# Minibinder variants against a GIY-YIG nuclease family protein

The target is a GIY-YIG nuclease family protein from Enterobacteriaceae, possibly a single domain of it. Its site is a mostly helical surface near the C-terminus.

Target sequence: MMNDVRKACDIPFNFIRTKNGKAPSHPIDMEARIVTRIENEGLPLIYHGFKGEYKSINSRIVLECESCARIRDIKAKQFLHNPTVCPCNRSKYDNKYKNGQPVLYVMRCGDVGKVGVSHNVLRRKHKLRYQNKMKFDIIEAFEFQDEKDAYAAELFIKKNLVKGDFDIKEGATETFVYNEKMVRNIANVASIF

Starting 63-residue minibinder: MSPEMRRLLRRFDRAMAREDAPLAARIFRRAIHVLATKGGSERTRPILLAKVNQLVDLRERQQ

The predicted pose of the binder on its target:
């Protein structure tokens, strides 16, 4: 699968003019745009390189999703210009995540459980990974119609259920020793909304 | 406990006695919002947690 995948530094690039006389971007510059988007938006993706011959923004890049481990190729143009980055992020509520509906989440990394509210739970997971150096899995995600309800539920959970059991760099006060009873208790609170 | 919270908890209990889970849920959500905006005693929070469990049990019985 990866045999025909090369980073920009390994691609011989010949200057090729289009029918309209325009030159395509150098593969190093194109790669910089791709990596910059991943970094700036906190996307849970690993960039592996260009698939096959590089010609232009229409050439394919290989991405690995850190959430589902799927490896796929996509045109660089599609990646740079479209908001959706992995099919595993598609749910029956895909547009809701992009449009900022609040989600009360439960995440897990080993023994560490974490609860919180986010309008983009996948971006929150990515930021937690970089800030805490912990690869959290999303265990539960409860969508709320009203942001006030989500934050009220979170406040109730923070005051009554979780104790901040772990001293992590980001979000320490919302942590708990992971266990199924706690997850069920959090889910029960969320389900009332 | 405030008079408003005491009234809400009484209404919750009556809705539960009627096994009206949707009404009980609406009253509970109101109670959580009162707690979040106006605060409450440490005694109010354990009471609300117990009532969540009662409501979930009722909803499971009605499925």
């Amino acid at each position: 699968m990866m045999n025909d995948v090369r980073k920009a530094c390994d691609i011989p690039f010949n200057f090729i003019r289009t029918k309209n006389g325009k030159a395509p971007s150098h593969p190093i510059d194109m790669e910089a745009r791709i990596v910059t988007r991943i970094e700036n938006e906190g996307l849970p993706l690993i960039y592996h390189g260009f698939k096959g011959e590089y010609k232009s923004i229409n050439s394919r890049i290989v991405l690995e999703c850190e959430s589902c481990a799927r490896i796929r190729d996509i045109k660089a143009k599609q990646f740079l210009h479209n908001p959706t980055v992995c099919p595993c992020n598609r749910s029956k509520y895909d547009n809701k995540y992009k449009n900022g509906q609040p989600v009360l989440y439960v995440m897990r990394c080993g023994d560490v459980g974490k609860v919180g509210v986010s309008h983009n739970v996948l971006r929150r997971k990515h930021k937690l990974r970089y800030q805490n150096k912990m690869k959290f899995d999303i265990i539960e995600a409860f969508e709320f119609q009203d942001e006030k309800d989500a934050y009220a539920a979170e406040l109730f959970i923070k005051k009554n259920l979780v104790k901040g059991d772990f001293d992590i760099k980001e979000g320490a006060t919302e942590t708990f020793v992971y266990n199924e009873k706690m997850v069920r208790n959090i889910a029960n609170v969320a389900s009332i909304f | 406990m405030s008079p408003e919270m005491r009234r809400l908890l009484r209404r919750f209990d009556r809705a539960m006695a009627r096994e009206d889970a949707p009404l009980a849920a609406r009253i509970f959500r109101r109670a959580i919002h009162v707690l979040a905006t106006k605060g409450g005693s440490e005694r109010t929070r354990p009471i609300l947690l117990a009532k969540v469990n009662q409501l979930v049990d009722l909803r499971e019985r009605q499925q």

The binder's second and third helices face two target stretches, Lys148 to Leu161 and Asn188 to Phe193. Residues named here with numbers above 63 belong to the target, and the rest to the binder. All structures and outcomes come from computational prediction, with nothing measured at the bench. Each round modifies the current lead, initially the starting design.

## Round 1: leucine in place of Arg29

The binder's Arg29, on helix 2, rests against target Ile192 and Phe193 and hydrogen-bonds to the Ile192 backbone. Leucine is predicted to impair binding. The variant has no reliable placement, so the lost hydrogen bond is only a possible cause.

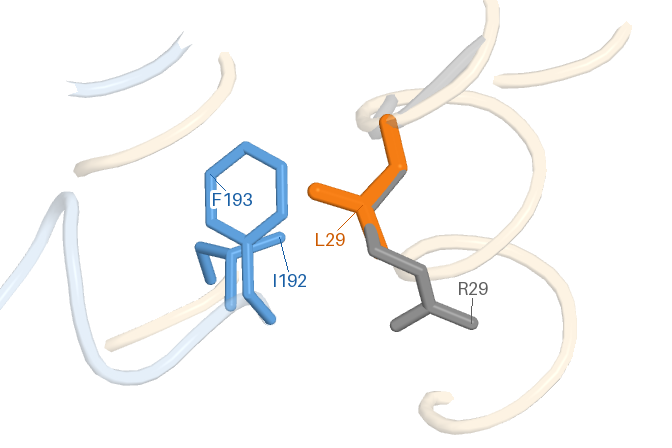
Leucine (orange) in place of Arg29 (gray), overlaid on the earlier pose beside target Ile192 and Phe193 (blue). Here and below, any dashes link polar atoms that lie close in one sampled model; the text counts only contacts that most of the models share.

## Round 2: glutamate in place of His33

His33, on helix 2, touches target Lys148, Asp149 and Ala152 and hydrogen-bonds to Asp149. Predicted binding weakens with glutamate. Its contacts are uncertain, but a carboxylate would probably repel Asp149 and could not donate a hydrogen bond.

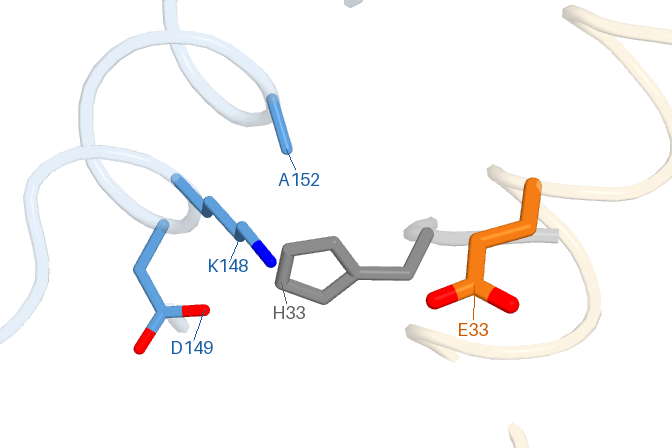
Glutamate in place of His33, with target Lys148, Asp149 and Ala152.

## Round 3: glutamate in place of Phe28, methionine in place of Arg29, isoleucine in place of Arg45

Phe28 and Arg29 both meet target Ile192, while Arg45, on helix 3, lies against Asn160. Together the swaps leave predicted binding about level. All three positions keep their packing partners, and only the hydrogen bond from position 29 disappears, suggesting that it is dispensable in this combination.

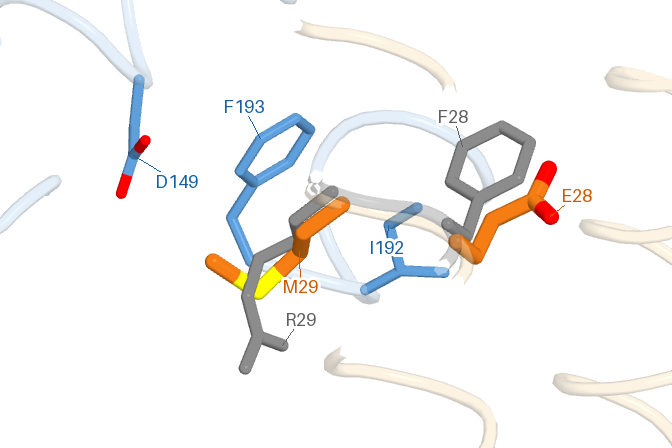
Methionine in place of Arg29 and glutamate in place of Phe28, with target Asp149, Ile192 and Phe193.

## Round 4: phenylalanine in place of Ile32

Ile32 sits on helix 2 against target Ala152 and Phe193. This swap is expected to impair binding. No dependable pose emerges, perhaps because the ring is too bulky for that space.

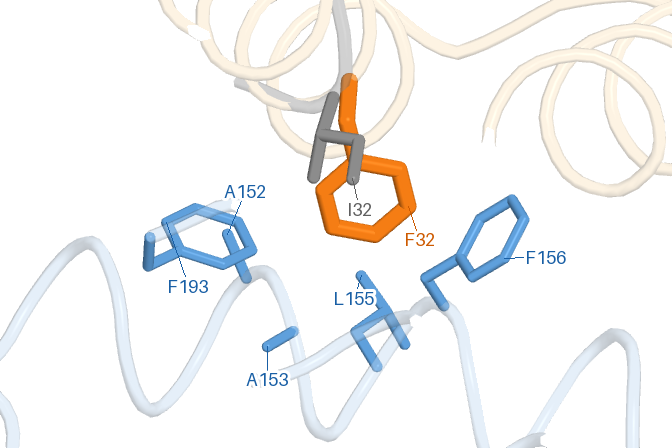
Phenylalanine in place of Ile32, overlaid on the earlier pose near target Ala152, Phe156 and Phe193.

## Round 5: threonine in place of Arg59

From helix 3, Arg59 hydrogen-bonds to the backbone of target Ser191. With threonine, predicted binding holds steady. The shorter side chain makes no lasting contact, so that bond probably contributes little.

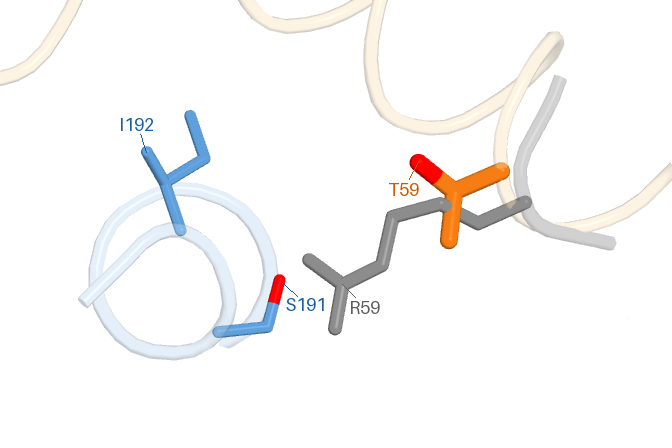
Threonine in place of Arg59, with target Ser191 and Ile192.

## Round 6: leucine in place of Arg45

Arg45 leans on target Asn160. Leucine makes no appreciable difference to modelled binding. It reaches both Lys159 and Asn160, suggesting that contact here needs no positive charge.

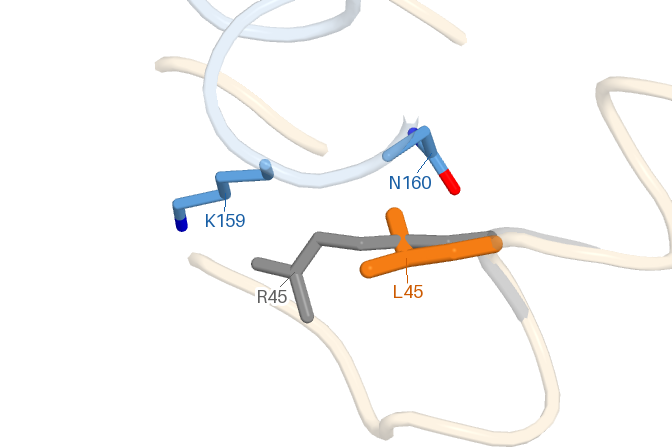
Leucine in place of Arg45 near target Lys159 and Asn160, with the old binder overlaid on the new pose.

## Round 7: methionine in place of Arg59

The current lead still has Arg59 bonded to the target's Ser191 backbone. Computed binding is essentially unchanged by methionine. It only grazes Ser191, again implying that the hydrogen bond is optional.

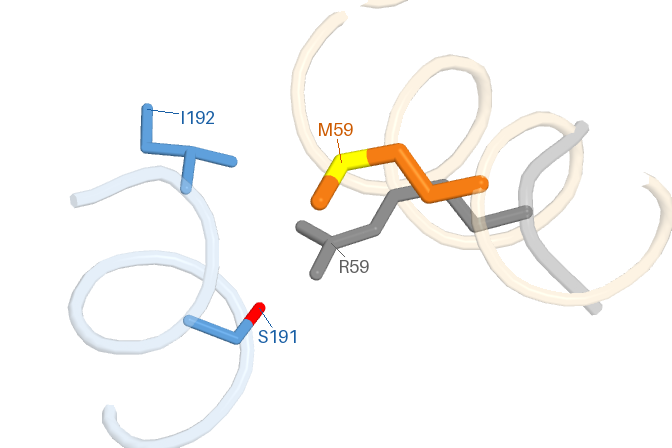
Methionine in place of Arg59, with target Ser191 and Ile192.

## Round 8: tryptophan in place of Ala25

Ala25, on helix 2, just brushes target Ile192. Tryptophan is predicted to impair binding. The binder's position becomes uncertain, possibly because the large indole crowds the target's C-terminal end.

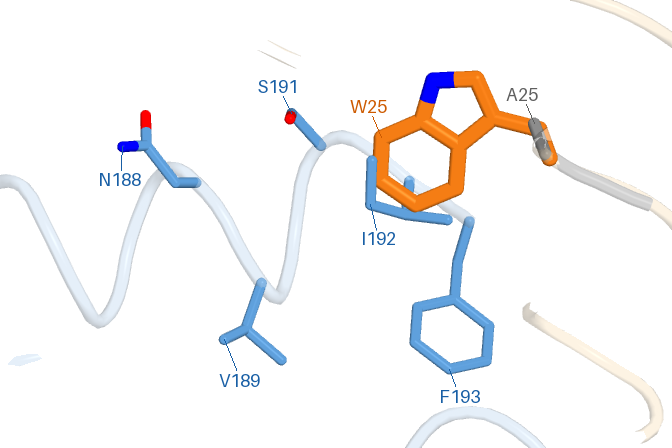
Tryptophan in place of Ala25, overlaid on the earlier pose near target Ser191, Ile192 and Phe193.

## Round 9: phenylalanine in place of Arg29, methionine in place of Ile32, phenylalanine in place of Leu55

Arg29 contacts target Ile192 and Phe193, Ile32 contacts Ala152 and Phe193, and Leu55 meets Ile192 from helix 3. The combination impairs predicted binding, so the starting design remains the current lead. No trustworthy pose results. Crowding around Ile192 and Phe193 is plausible, though no single swap can be blamed.

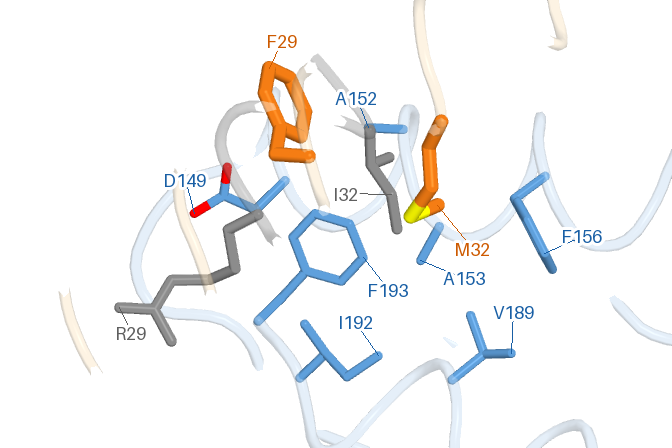
Methionine in place of Ile32 and phenylalanine in place of Arg29, with target Ala152, Ile192 and Phe193.

## Round 10: arginine in place of Pro46

Pro46, in helix 3, has no consistent contact with the target. Arginine is predicted to improve binding greatly, and this variant becomes the current lead. Arg46 only skims target Asn160, while Arg45 gains Lys159 and Val52 loses Asn188. These shifts hardly explain so large an effect. Proline lacks the backbone NH used in helical hydrogen bonds, so replacing it may steady or reposition helix 3.

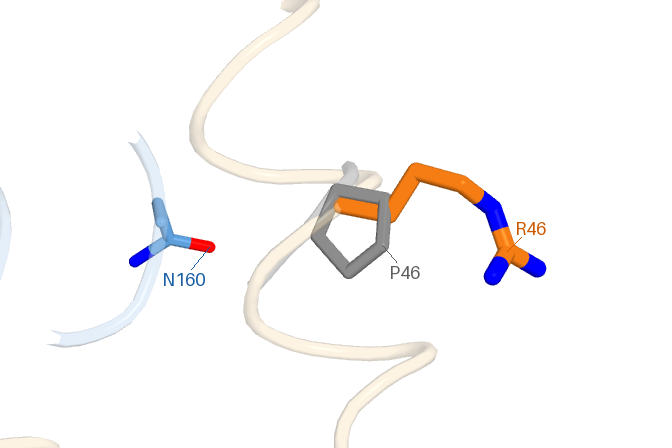
Arginine in place of Pro46, with target Asn160.

## Round 11: tryptophan in place of His33, asparagine in place of Val52

His33 now touches target Lys148 and hydrogen-bonds to Asp149, while Val52, on helix 3, nestles against Val189 and Ile192. Predicted binding falls sharply, and the pair is dropped. The complex cannot be modelled with confidence. Tryptophan may disrupt the Asp149 bond, polar asparagine may suit its hydrophobic neighbours poorly, or both.

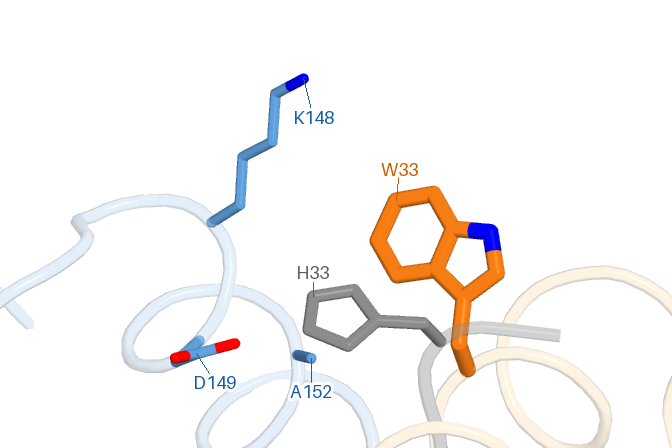
Tryptophan in place of His33, with target Lys148, Asp149 and Ala152.

## Round 12: valine in place of Arg29, serine in place of Arg45

Arg29 still engages target Ile192 and Phe193, and Arg45 lies along Lys159 and Asn160. The pair improves predicted binding and is carried forward. Val29 keeps only Phe193, and Ser45 lightly touches Phe156, Lys159 and Asn160. Elsewhere, the binder's Gly40 gains a backbone hydrogen bond to Lys159, and Val52 regains Asn188. Smaller, uncharged side chains may let the helices settle closer, though neither swap is tested alone.

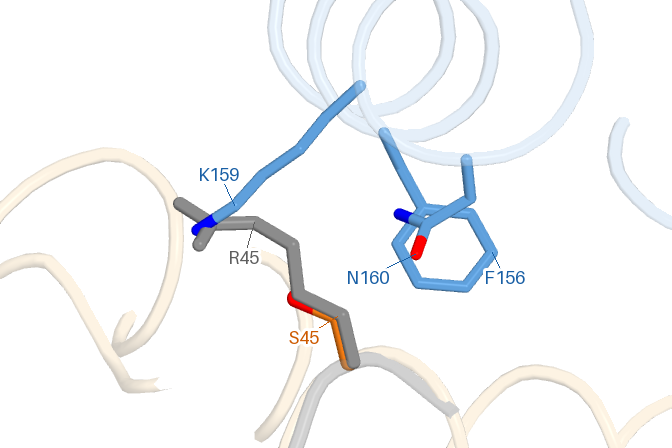
Serine in place of Arg45, with target Phe156, Lys159 and Asn160.

## Round 13: valine in place of Ala36

Ala36, on helix 2, touches only target Ala152. Binding is predicted to improve, and valine joins the current lead. Val36 reaches Ala152, Leu155 and Phe156, so its added methyl groups probably fill spare room on this hydrophobic patch.

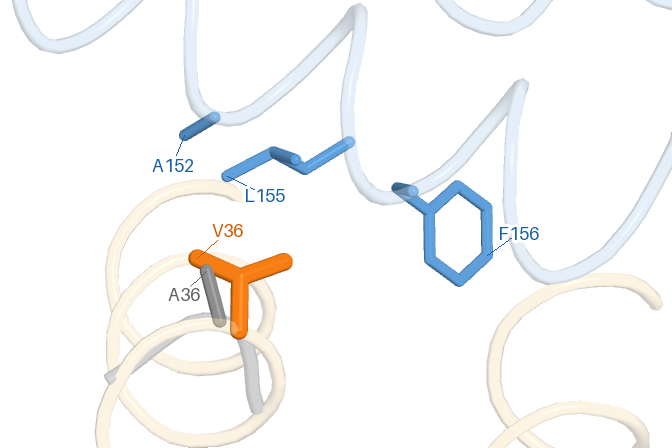
Valine in place of Ala36 near target Ala152, Leu155 and Phe156, with the old binder overlaid on the new pose.

## Round 14: leucine in place of Phe28, alanine in place of Val29, glutamine in place of Leu48

Phe28 rests on target Ile192, Val29 on Phe193, and Leu48, from helix 3, on Phe156. Modelled binding improves, and all three swaps are kept. Each new residue retains the same partner, while Val52 picks up Ile192 and Ile32 loses Ala152. Less bulk near the target's C-terminus may ease the fit, but the individual contributions cannot be separated.

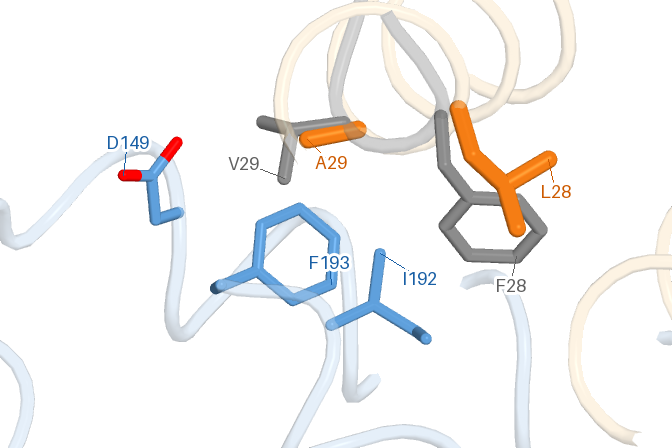
Alanine in place of Val29 and leucine in place of Phe28, with target Asp149, Ile192 and Phe193.

## Round 15: isoleucine in place of Val36, methionine in place of Val52

Val36 covers target Ala152, Leu155 and Phe156, and Val52 covers Asn188, Val189 and Ile192. These swaps are predicted to impair binding severely, and the current lead stands. Met52 keeps the same partners, but Ile36 retains only Leu155. Binder Leu35 also loses Phe156, and Leu55 loses Ile192. One or both larger side chains may wedge the surfaces apart.

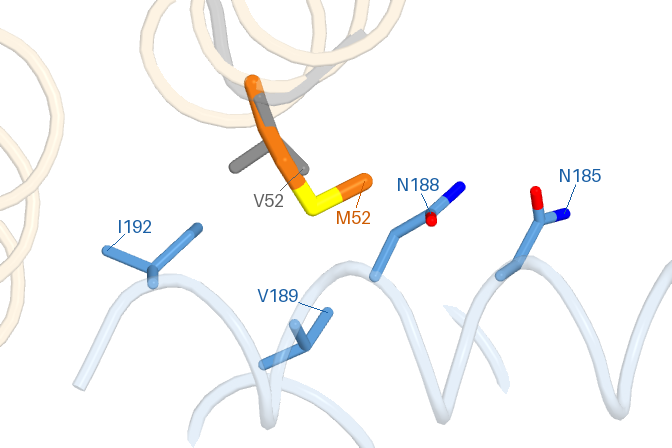
Methionine in place of Val52 near target Asn188, Val189 and Ile192, with the old binder overlaid on the new pose.

## The best design and what the predictions favor

The round 14 variant ranks best, with a confidently modelled interface and far better predicted binding than the start. It carries Leu28, Ala29, Val36, Ser45, Arg46 and Gln48.

Final sequence: MSPEMRRLLRRFDRAMAREDAPLAARILARAIHVLVTKGGSERTSRIQLAKVNQLVDLRERQQ

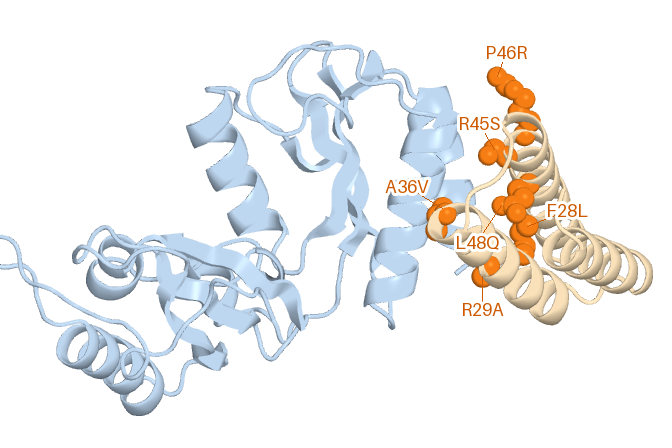
The final complex, with the target pale blue, the binder pale orange and side chains that differ from the start as orange spheres.

The predictions favor modestly sized aliphatic side chains over the target's hydrophobic surface. On binder helix 2, Ile32, Leu35 and Val36 surround target Phe156, while Leu28 and a small residue at 29 meet Ile192 and Phe193. On helix 3, Leu49 covers target Phe156 and Leu161, and Val52, Leu55 and Val56 line the stretch from Asn188 to Ile192.

Among polar contacts, they favor keeping His33 bonded to target Asp149, whereas positions 45 and 59 tolerate varied side chains. They strongly prefer arginine to proline at 46, probably for the sake of the helix. The features to avoid are an acid at 33, large rings at 25 or 32, and leucine at 29 in the starting context. Judging only from combined swaps, the predictions also disfavor going beyond valine's size at 36, or placing a polar or longer side chain at 52.